Antibody design against a Microbacterium minor capsid protein

The target is a minor capsid protein from Microbacterium, possibly a single domain of it: MKDSALKTRLCEILGTIAGFEWNTTGAYASDSIGVWFGGIEDSPDRAVGVRLYGGSDVDKLTKRKAQIWVRGARDERGSADDIADAVFDRFDNLSREGGILGIRRESMSDQGTDDNGRDQRSENYTITLDNEEALQ

The starting antibody Fv, numbered sequentially along each chain, is: VH: QVQLQESGPGLVKPSETLSLTCTVSGFSIASSRWSWIRQPPGKGLEWIGYINGEGETNFHSPLKSRVTISVDTSKNQFSLKLSSVTAADTAVYYCAKREARFGGGGPPPGGSGYWGQGTLVTVSS VL: DIQMTQSPSSLSASVGDRVTITCRASENIKNRLAWYQQKQGKAPKLLLYAANELEDGVPSRFSGSGSGTDYTLTISSLQPEDFATYFCQHDTDKSLTFGQGTKLEIK

Predicted complex (target, then binder):
Amino acid sequence: MKDSALKTRLCEILGTIAGFEWNTTGAYASDSIGVWFGGIEDSPDRAVGVRLYGGSDVDKLTKRKAQIWVRGARDERGSADDIADAVFDRFDNLSREGGILGIRRESMSDQGTDDNGRDQRSENYTITLDNEEALQ
Amino acid sequence: QVQLQESGPGLVKPSETLSLTCTVSGFSIASSRWSWIRQPPGKGLEWIGYINGEGETNFHSPLKSRVTISVDTSKNQFSLKLSSVTAADTAVYYCAKREARFGGGGPPPGGSGYWGQGTLVTVSS
Amino acid sequence: DIQMTQSPSSLSASVGDRVTITCRASENIKNRLAWYQQKQGKAPKLLLYAANELEDGVPSRFSGSGSGTDYTLTISSLQPEDFATYFCQHDTDKSLTFGQGTKLEIK
């Protein structure tokens, strides 16, 4: 699977989580958890952003590193944690789906609170792919 | 290729309301933060205010009592109204998009990465 | 409101010079600062965000530094296309105040 296809596939998978919304226009309902590839826009408040930042093509398995950035609801402690937990549950239970063999969380970090009282969190994942399988 | 374009009357009489519209193409207005900024001839930049796709606003304090900013997501447009204008309101008016950044240890940084070309509004009798 | 004070108000320099422009905030702004270039008759162009992050497509001769209340834009080797007016901006969810600008003229 090519990296450009993996980017889209990760956003599609996140969009299957209850309450999450992914689409190519970036127009999300205000009560949705918006999925973004890259930087998180100002709305909706609850959001996840996805970035690929590394990987390897050794051992006949392709591996990629992804960072998930999470932003919670305003002045609601635990909102970002709940969203990150939903992402973890979806990824940890993923097996042989859409060219992805598995996804494993490597680390997590509290990223504080923004000026609008929205807590933020980042998590790093390793994605294992079939080397010569394309998303089709 | 996000593009912003200001439109509206170039001449406004004193005491009347200045009204401008920014039309956005290449990106949905619903999720981002959109600003109005002005520049009097030969002077610096002054931020007027912003609106997001949910209609939430913030304004520069000295202008707050005279400023209305609104969004129309169906037309992918946002608008500025500035009431009770005087000659001091003569300026080039810009609309701009605040950029989203992937966070990496701190408050989300932005900057305004996409600007319209600007439109001159003259306040004169 | 937070005040942003730039210095100098104007300067002249030659091609190849190293140029620095400073921006002082009235309180700690925690690196929430953007730098813009504006050429005559054009809209401002974003150069840097978050005090020191280079915007895509901006030449590497531009750099930012500083913390707290004091921030600096540096052009390491001035080019003919760099004469313009430069603005700093405090860029937060609540405040987007600009500095008064610095006009850079090439001799």

Every structure and binding outcome here is a computed prediction, not a measurement.

1. Problem: With the starting design as the current lead, would you expect heavy R33K, R98Y, A100N and F102N to loosen its hold? Solution: Yes, the predicted hold loosens greatly, so the changes are dropped. In CDR-H3, heavy Phe102 lies against target Gly38, Gly49, Val50, Arg51, Gln67 and Trp69. The smaller, polar Asn keeps only Trp69 and a hydrogen bond to Gly38. Heavy Lys33 also lacks the salt bridge that Arg makes with target Asp42. Both losses probably outweigh the new bond from heavy Asn100 to the target Ile40 backbone.

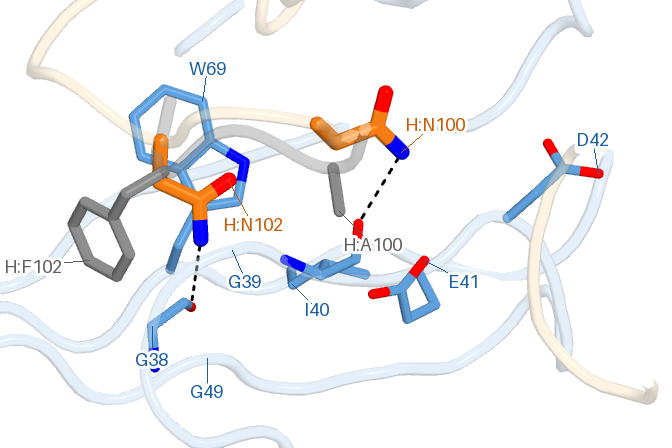
Heavy F102N and A100N near target Gly38, Ile40 and Trp69, with old side chains gray, new ones orange and target residues blue. Each close-up shows one of several predicted models, with close polar atoms joined by dashes; the description keeps to bonds found in a majority of the models.

2. Problem: Are heavy A100S and F102L with light R32F and D93M a gain, a loss or neutral? Solution: A large predicted loss. No reliable pose emerges, so only the old contacts can guide us. Leu lacks the broad, flat ring of heavy Phe102, and light Phe32 cannot replace the salt bridge from Arg to target Asp115. Either could contribute.

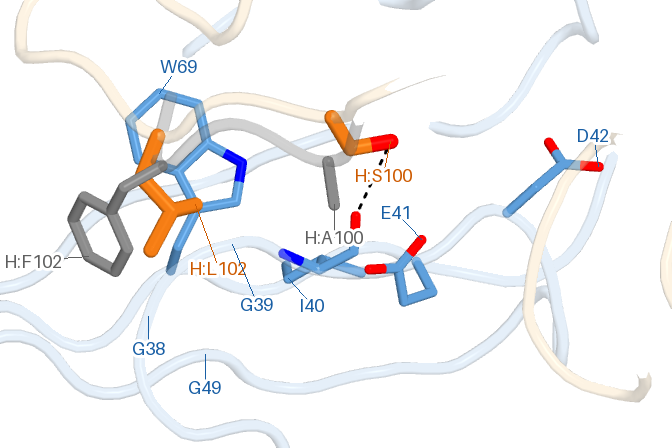
Heavy F102L and A100S near target Gly39, Glu41 and Trp69.

3. Problem: Do heavy R98Q, A100Y, G104S and G105F make a better binder than the current lead? Solution: No, a much poorer one is predicted. Heavy Ala100 fits against target Gly39, Ile40 and Glu41, whereas Tyr only grazes that loop, suggesting too little room for a ring. Heavy Phe105 adds almost no contact, and heavy Phe102 loses target Gln67.

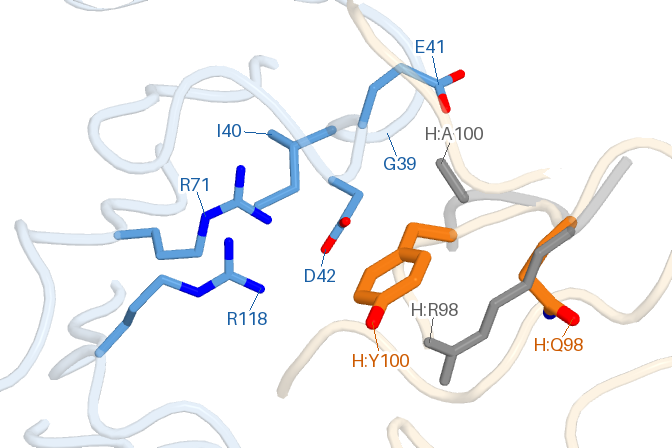
Heavy A100Y and R98Q near target Gly39, Ile40, Glu41 and Asp42.

4. Problem: Would heavy R98Y and F102L with light T92I and D93K give a stronger or a weaker candidate? Solution: Far weaker, it seems, and the model cannot place it confidently. Light Asp93, in CDR-L3, sits near target Asp42, Asp114 and Asp115, so a positive Lys looks attractive. Any benefit is hidden, however, in a variant that again gives up the heavy Phe102 ring.

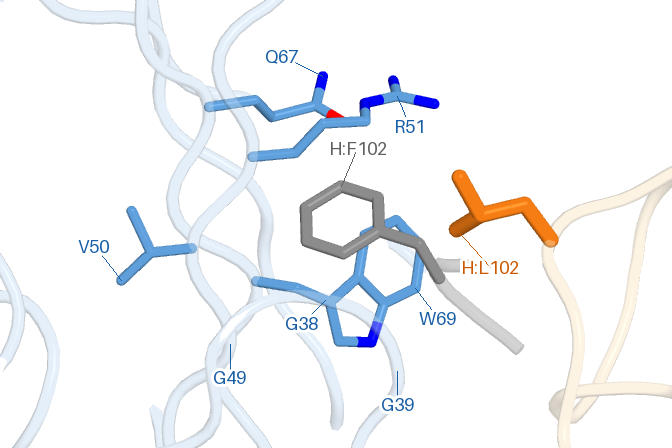
Heavy F102L, overlaid on the earlier pose, near target Val50, Arg51 and Trp69.

5. Problem: Should heavy I29V, R101I, G103F and P109S loosen the hold? Solution: Yes, the modelled hold loosens. Heavy Phe103 gains contact with target Arg51 and Trp69, and heavy Ile101 forms a backbone hydrogen bond with target Ile40. Yet heavy Ser31, Glu54 and Ala100 lose contact with target Glu41, Ser30 and Ile40, respectively. Local gains may come at the cost of fit elsewhere.

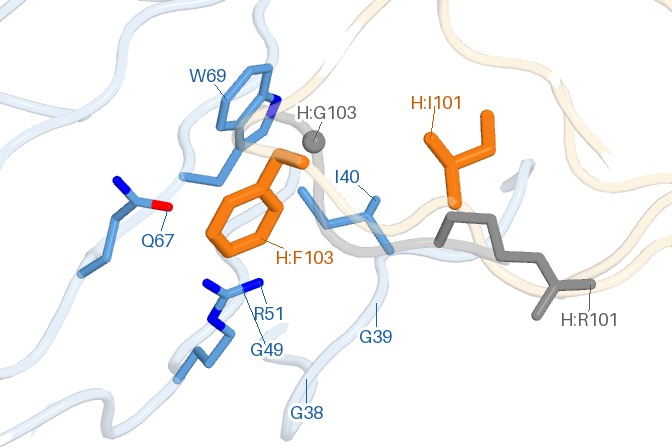
Heavy G103F and R101I near target Ile40, Arg51 and Trp69.

6. Problem: Gain, loss or neutral for heavy S32A, A100S, G103P and P109S? Solution: A predicted loss. Heavy Ala32 cannot keep the hydrogen bond from Ser to target Glu41. Heavy Ser100 bonds to the target Ile40 backbone but no longer rests on Gly39, and heavy Pro103 meets target Trp69. Moving a proline may also reshape CDR-H3, though no single cause is isolated.

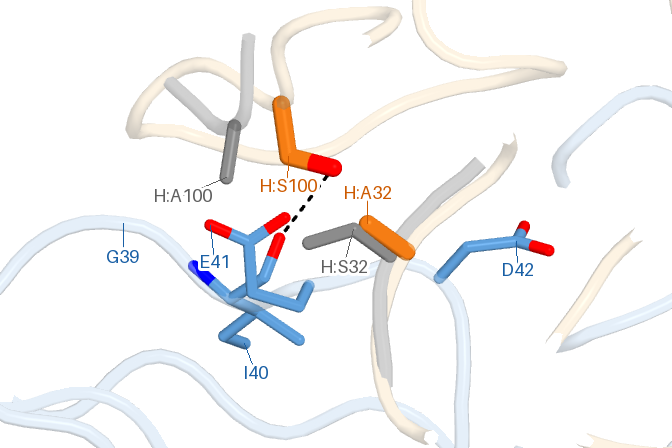
Heavy A100S and S32A near target Ile40 and Glu41.

7. Problem: Is a variant with heavy E54M, A100Y and G106F plus light D93R the better binder? Solution: No, it is predicted to be far poorer, with no dependable pose. Heavy Glu54 normally touches target Ser30 and Ser43, a polar spot that may suit Met poorly. Tyr again replaces the compact heavy Ala100, and a positive charge at light 93 again fails to rescue its companions.

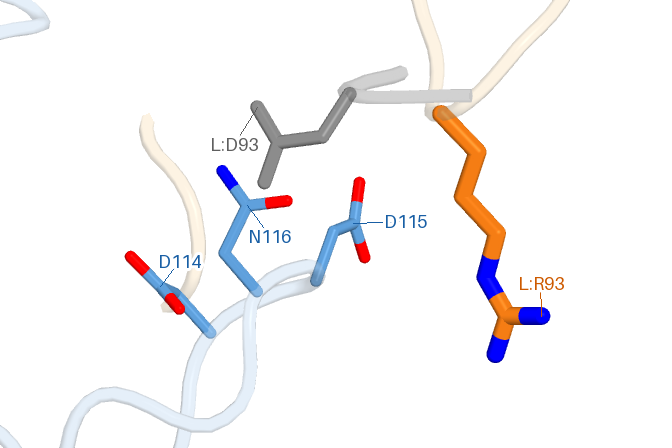
Light D93R near target Asp114, Asp115 and Asn116.

8. Problem: Do heavy G106Q and G113L make a stronger or a weaker candidate? Solution: Stronger, the prediction says, and this becomes the current lead. Heavy Gln106 only brushes target Gln111, and heavy Leu113 makes no lasting contact, so direct contacts explain little. Replacing two glycines may steady CDR-H3. Elsewhere, light Asp93 gains a hydrogen bond to the target Asp115 backbone and is no longer close to target Asp42.

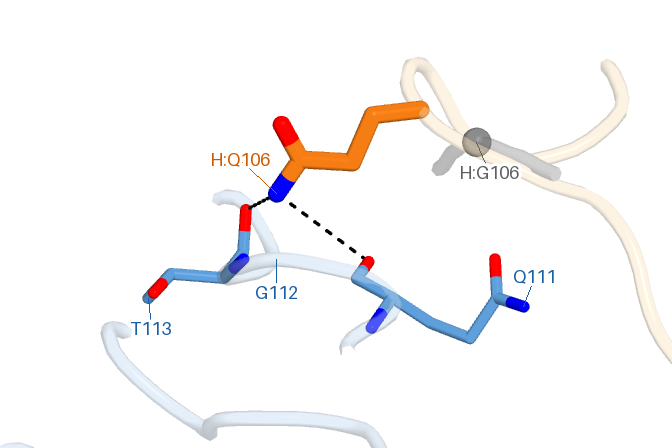
Heavy G106Q near target Gln111, Gly112 and Thr113.

9. Problem: Would you expect heavy S31Q, R98N, G103D and G104H to loosen the hold? Solution: Yes, sharply, in the model. In CDR-H1, heavy Ser31 hydrogen-bonds to the backbone of target Gly26 and Ser43. The longer Gln gives up those side-chain bonds and reaches Tyr28 instead. Heavy His104 finds target Tyr53, but heavy Ala100 comes away from target Gly39 and Glu41. The extra reach may disturb a close fit.

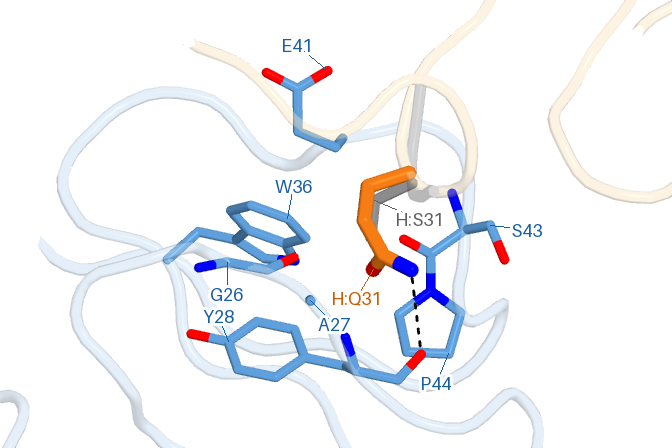
Heavy S31Q near target Gly26, Tyr28, Trp36 and Ser43.

10. Problem: How would you label heavy S31T with G104A: gain, loss or neutral? Solution: A computed loss, although each adds just a methyl group. Heavy Thr31 keeps the bond to target Gly26 but loses the side-chain bond to Ser43. Heavy Ala104 scarcely meets the target, and heavy Ala100 loses target Glu41. Position 31 may be too snug for branching, though G104A could share the blame.

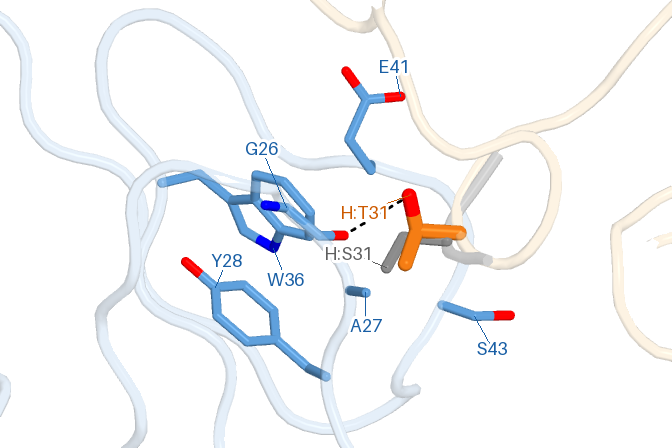
Heavy S31T near target Gly26, Trp36 and Ser43.

11. Problem: Do heavy E54N and Q106P improve on the current lead? Solution: No, they are predicted to be on par, and the lead stays. Heavy Asn54 touches target Ser30 and Ser43 more lightly than Glu does, and heavy Pro106 gives up a faint contact with target Gln111. Unless the effects cancel, neither the charge at 54 nor the amide at 106 is essential.

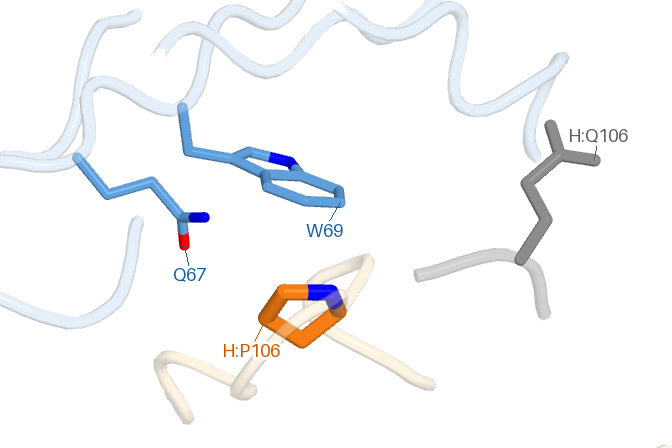
Heavy Q106P, with the old binder overlaid on the new pose, near target Gln67 and Trp69.

12. Problem: Stronger or weaker with heavy S31E, R33Y, R98G and A100R? Solution: Much weaker, by prediction, and without a trustworthy pose. Heavy Glu31 would bring negative charge toward target Glu41 and Asp42, while heavy Tyr33 removes a salt bridge to Asp42. Heavy Arg100 offers a complementary charge, but its bulk may not fit where Ala does.

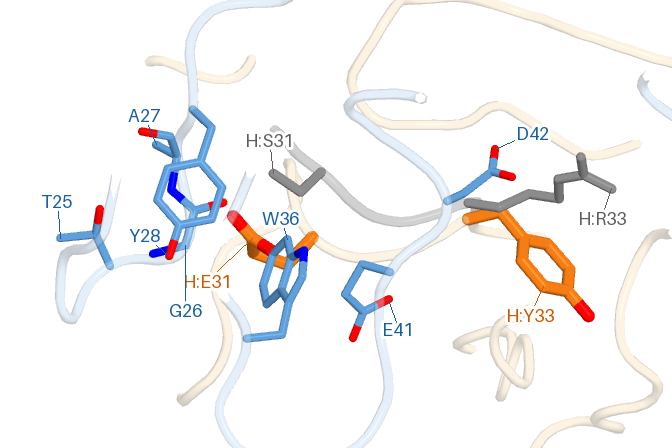
Heavy S31E and R33Y, overlaid on the earlier pose, near target Trp36, Glu41 and Asp42.

13. Problem: Will heavy S32G, E54D and E56D with light T92S loosen the hold? Solution: No, the predicted hold tightens, and this becomes the current lead. In CDR-H2, heavy Asp54 still meets target Ser30 and Ser43, and heavy Asp56 keeps the salt bridge to target Arg74 despite nearing Asp45. Heavy Gly32 forfeits a bond to target Glu41, but heavy Ala30 and Ser31 gain backbone hydrogen bonds to target Ser43. Heavy Arg98 now pairs with target Asp42, while light Ser92 remains peripheral. Four smaller residues may let the loops seat better, though none earns the credit alone.

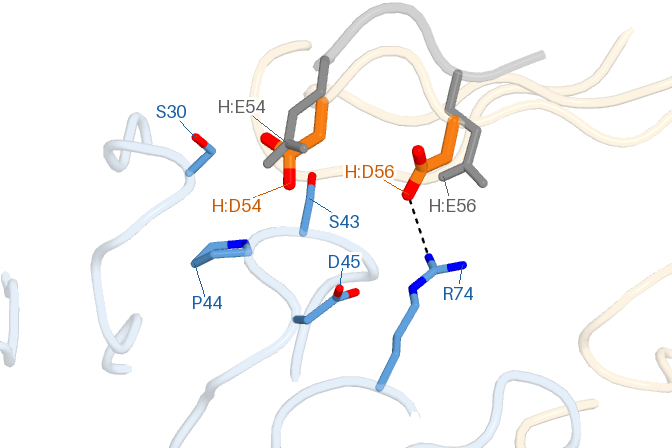
Heavy E54D and E56D near target Ser30, Ser43, Asp45 and Arg74.

14. Problem: Do heavy G32Y, R98I, A100L and G105Y amount to a gain, a loss or neither? Solution: A severe predicted loss, with no convincing placement. Heavy Ile98 cannot keep the salt bridge to target Asp42. Heavy Tyr32 and Leu100 add bulk beside target Glu41 and probably crowd its loop.

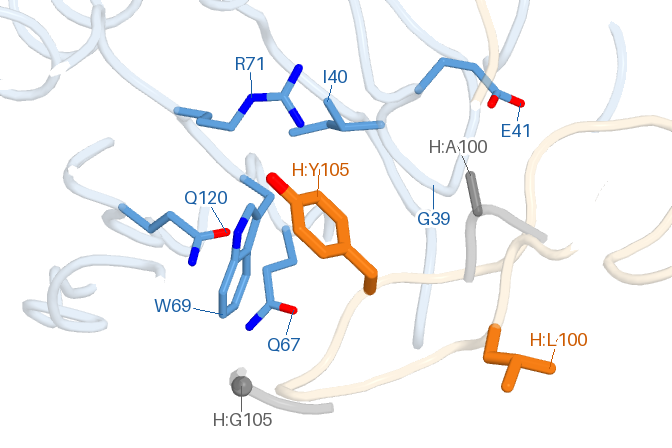
Heavy G105Y and A100L, overlaid on the earlier pose, near target Gly39, Glu41 and Trp69.

15. Problem: Is heavy G32P with light D93P a better binder than the current lead? Solution: No, it is expected to be far poorer, and its pose is uncertain. In the lead, light Asp93 hydrogen-bonds to target Asn116 and forms a salt bridge with Arg118, despite the acids nearby. Pro has neither a carboxylate nor a backbone NH to offer. At heavy 32, its rigidity may also distort the backbone that binds target Ser43.

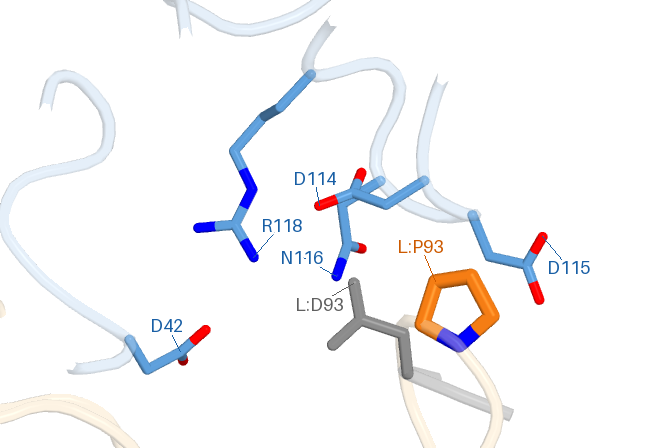
Light D93P, overlaid on the earlier pose, near target Asp114, Asn116 and Arg118.

16. Problem: Would heavy F27L, S28R, A30P and F102Y be a stronger or a weaker candidate? Solution: Far weaker, as modelled. Heavy Tyr102 hydrogen-bonds to target Gln67 but leaves Gly38, Gly39, Gly49 and Val50, suggesting that its hydroxyl keeps the ring from settling. Heavy Leu27 loses target Glu41, and heavy Ser31 loses its backbone bonds to target Asp42 and Ser43. Two parts of the interface suffer together.

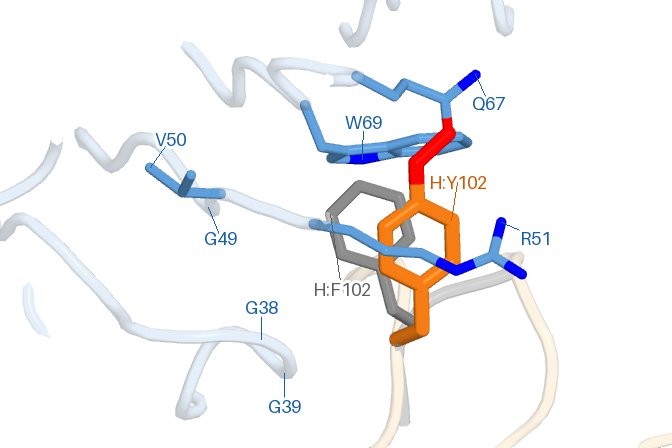
Heavy F102Y near target Gly38, Val50, Gln67 and Trp69.

17. Problem: Do you expect heavy S28A, R98K, G103N and G105H to loosen the hold? Solution: Yes, the computed hold loosens. Heavy His105 gains contact with target Tyr53 and hydrogen bonds to Gln67. However, heavy Lys98 keeps the charge of Arg without its salt bridge to target Asp42, perhaps for lack of reach. Heavy Ala30 and Ser31 also each lose a backbone bond to target Ser43, and new bonds to it from heavy Asn52 and Asp54 apparently do not compensate.

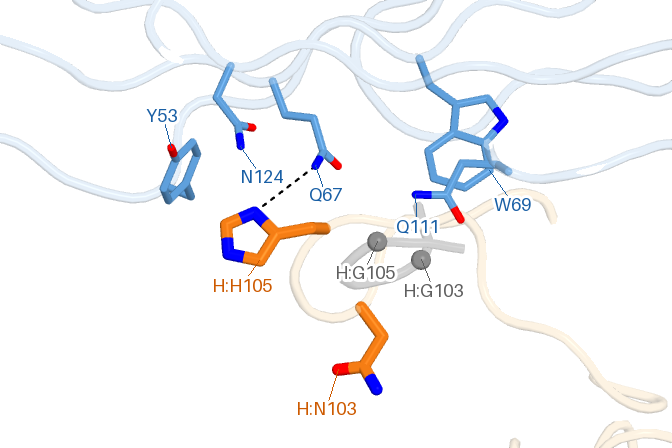
Heavy G105H and G103N near target Tyr53, Gln67 and Trp69.

The best design comes from trial 13 and carries heavy S32G, E54D, E56D, G106Q and G113L with light T92S. It has a confidently modelled interface and is predicted to bind far better than the start: VH: QVQLQESGPGLVKPSETLSLTCTVSGFSIASGRWSWIRQPPGKGLEWIGYINGDGDTNFHSPLKSRVTISVDTSKNQFSLKLSSVTAADTAVYYCAKREARFGGGQPPPGGSLYWGQGTLVTVSS VL: DIQMTQSPSSLSASVGDRVTITCRASENIKNRLAWYQQKQGKAPKLLLYAANELEDGVPSRFSGSGSGTDYTLTISSLQPEDFATYFCQHDSDKSLTFGQGTKLEIK

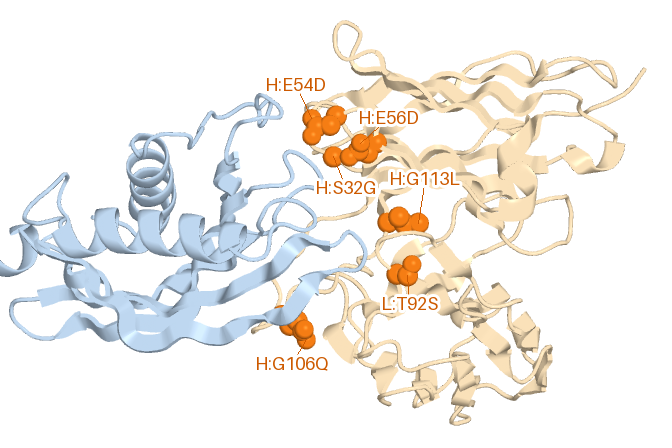
The whole final complex, with the target pale blue, the binder pale orange and side chains that differ from the start as orange spheres.

What, then, does this target want? Because the changes come in groups, the preferences at each position are inferences. The predictions favor a close, polar fit around the target loop from Gly39 to Ser43. Heavy Arg33, Lys97 and Arg98 supply positive charge for target Glu41 and Asp42, supported by heavy Phe27 against Glu41 and a hydrogen bond from heavy Asn52 to Asp42. Small residues suit the nearby positions: heavy Ser31 for its backbone-directed hydrogen bonds, Gly32 beside it, and Ala100 against the loop.

The predictions also favor an unsubstituted aromatic ring at heavy 102, lying across target Gly49, Val50, Arg51 and Trp69. At the edges, they favor a polar residue at heavy 54, an acid at heavy 56 for target Arg74, and light Asp93 and Lys94 against the target stretch from Asp114 to Arg118.

They disfavor replacing heavy Phe102, adding bulk at heavy 31, 32 or 100, and exchanging heavy Arg33 or Arg98, even for Lys. Heavy Gly103 to Gly105 seem best left alone, since new contacts there never come with a predicted gain, whereas heavy 106 and 113 tolerate replacement.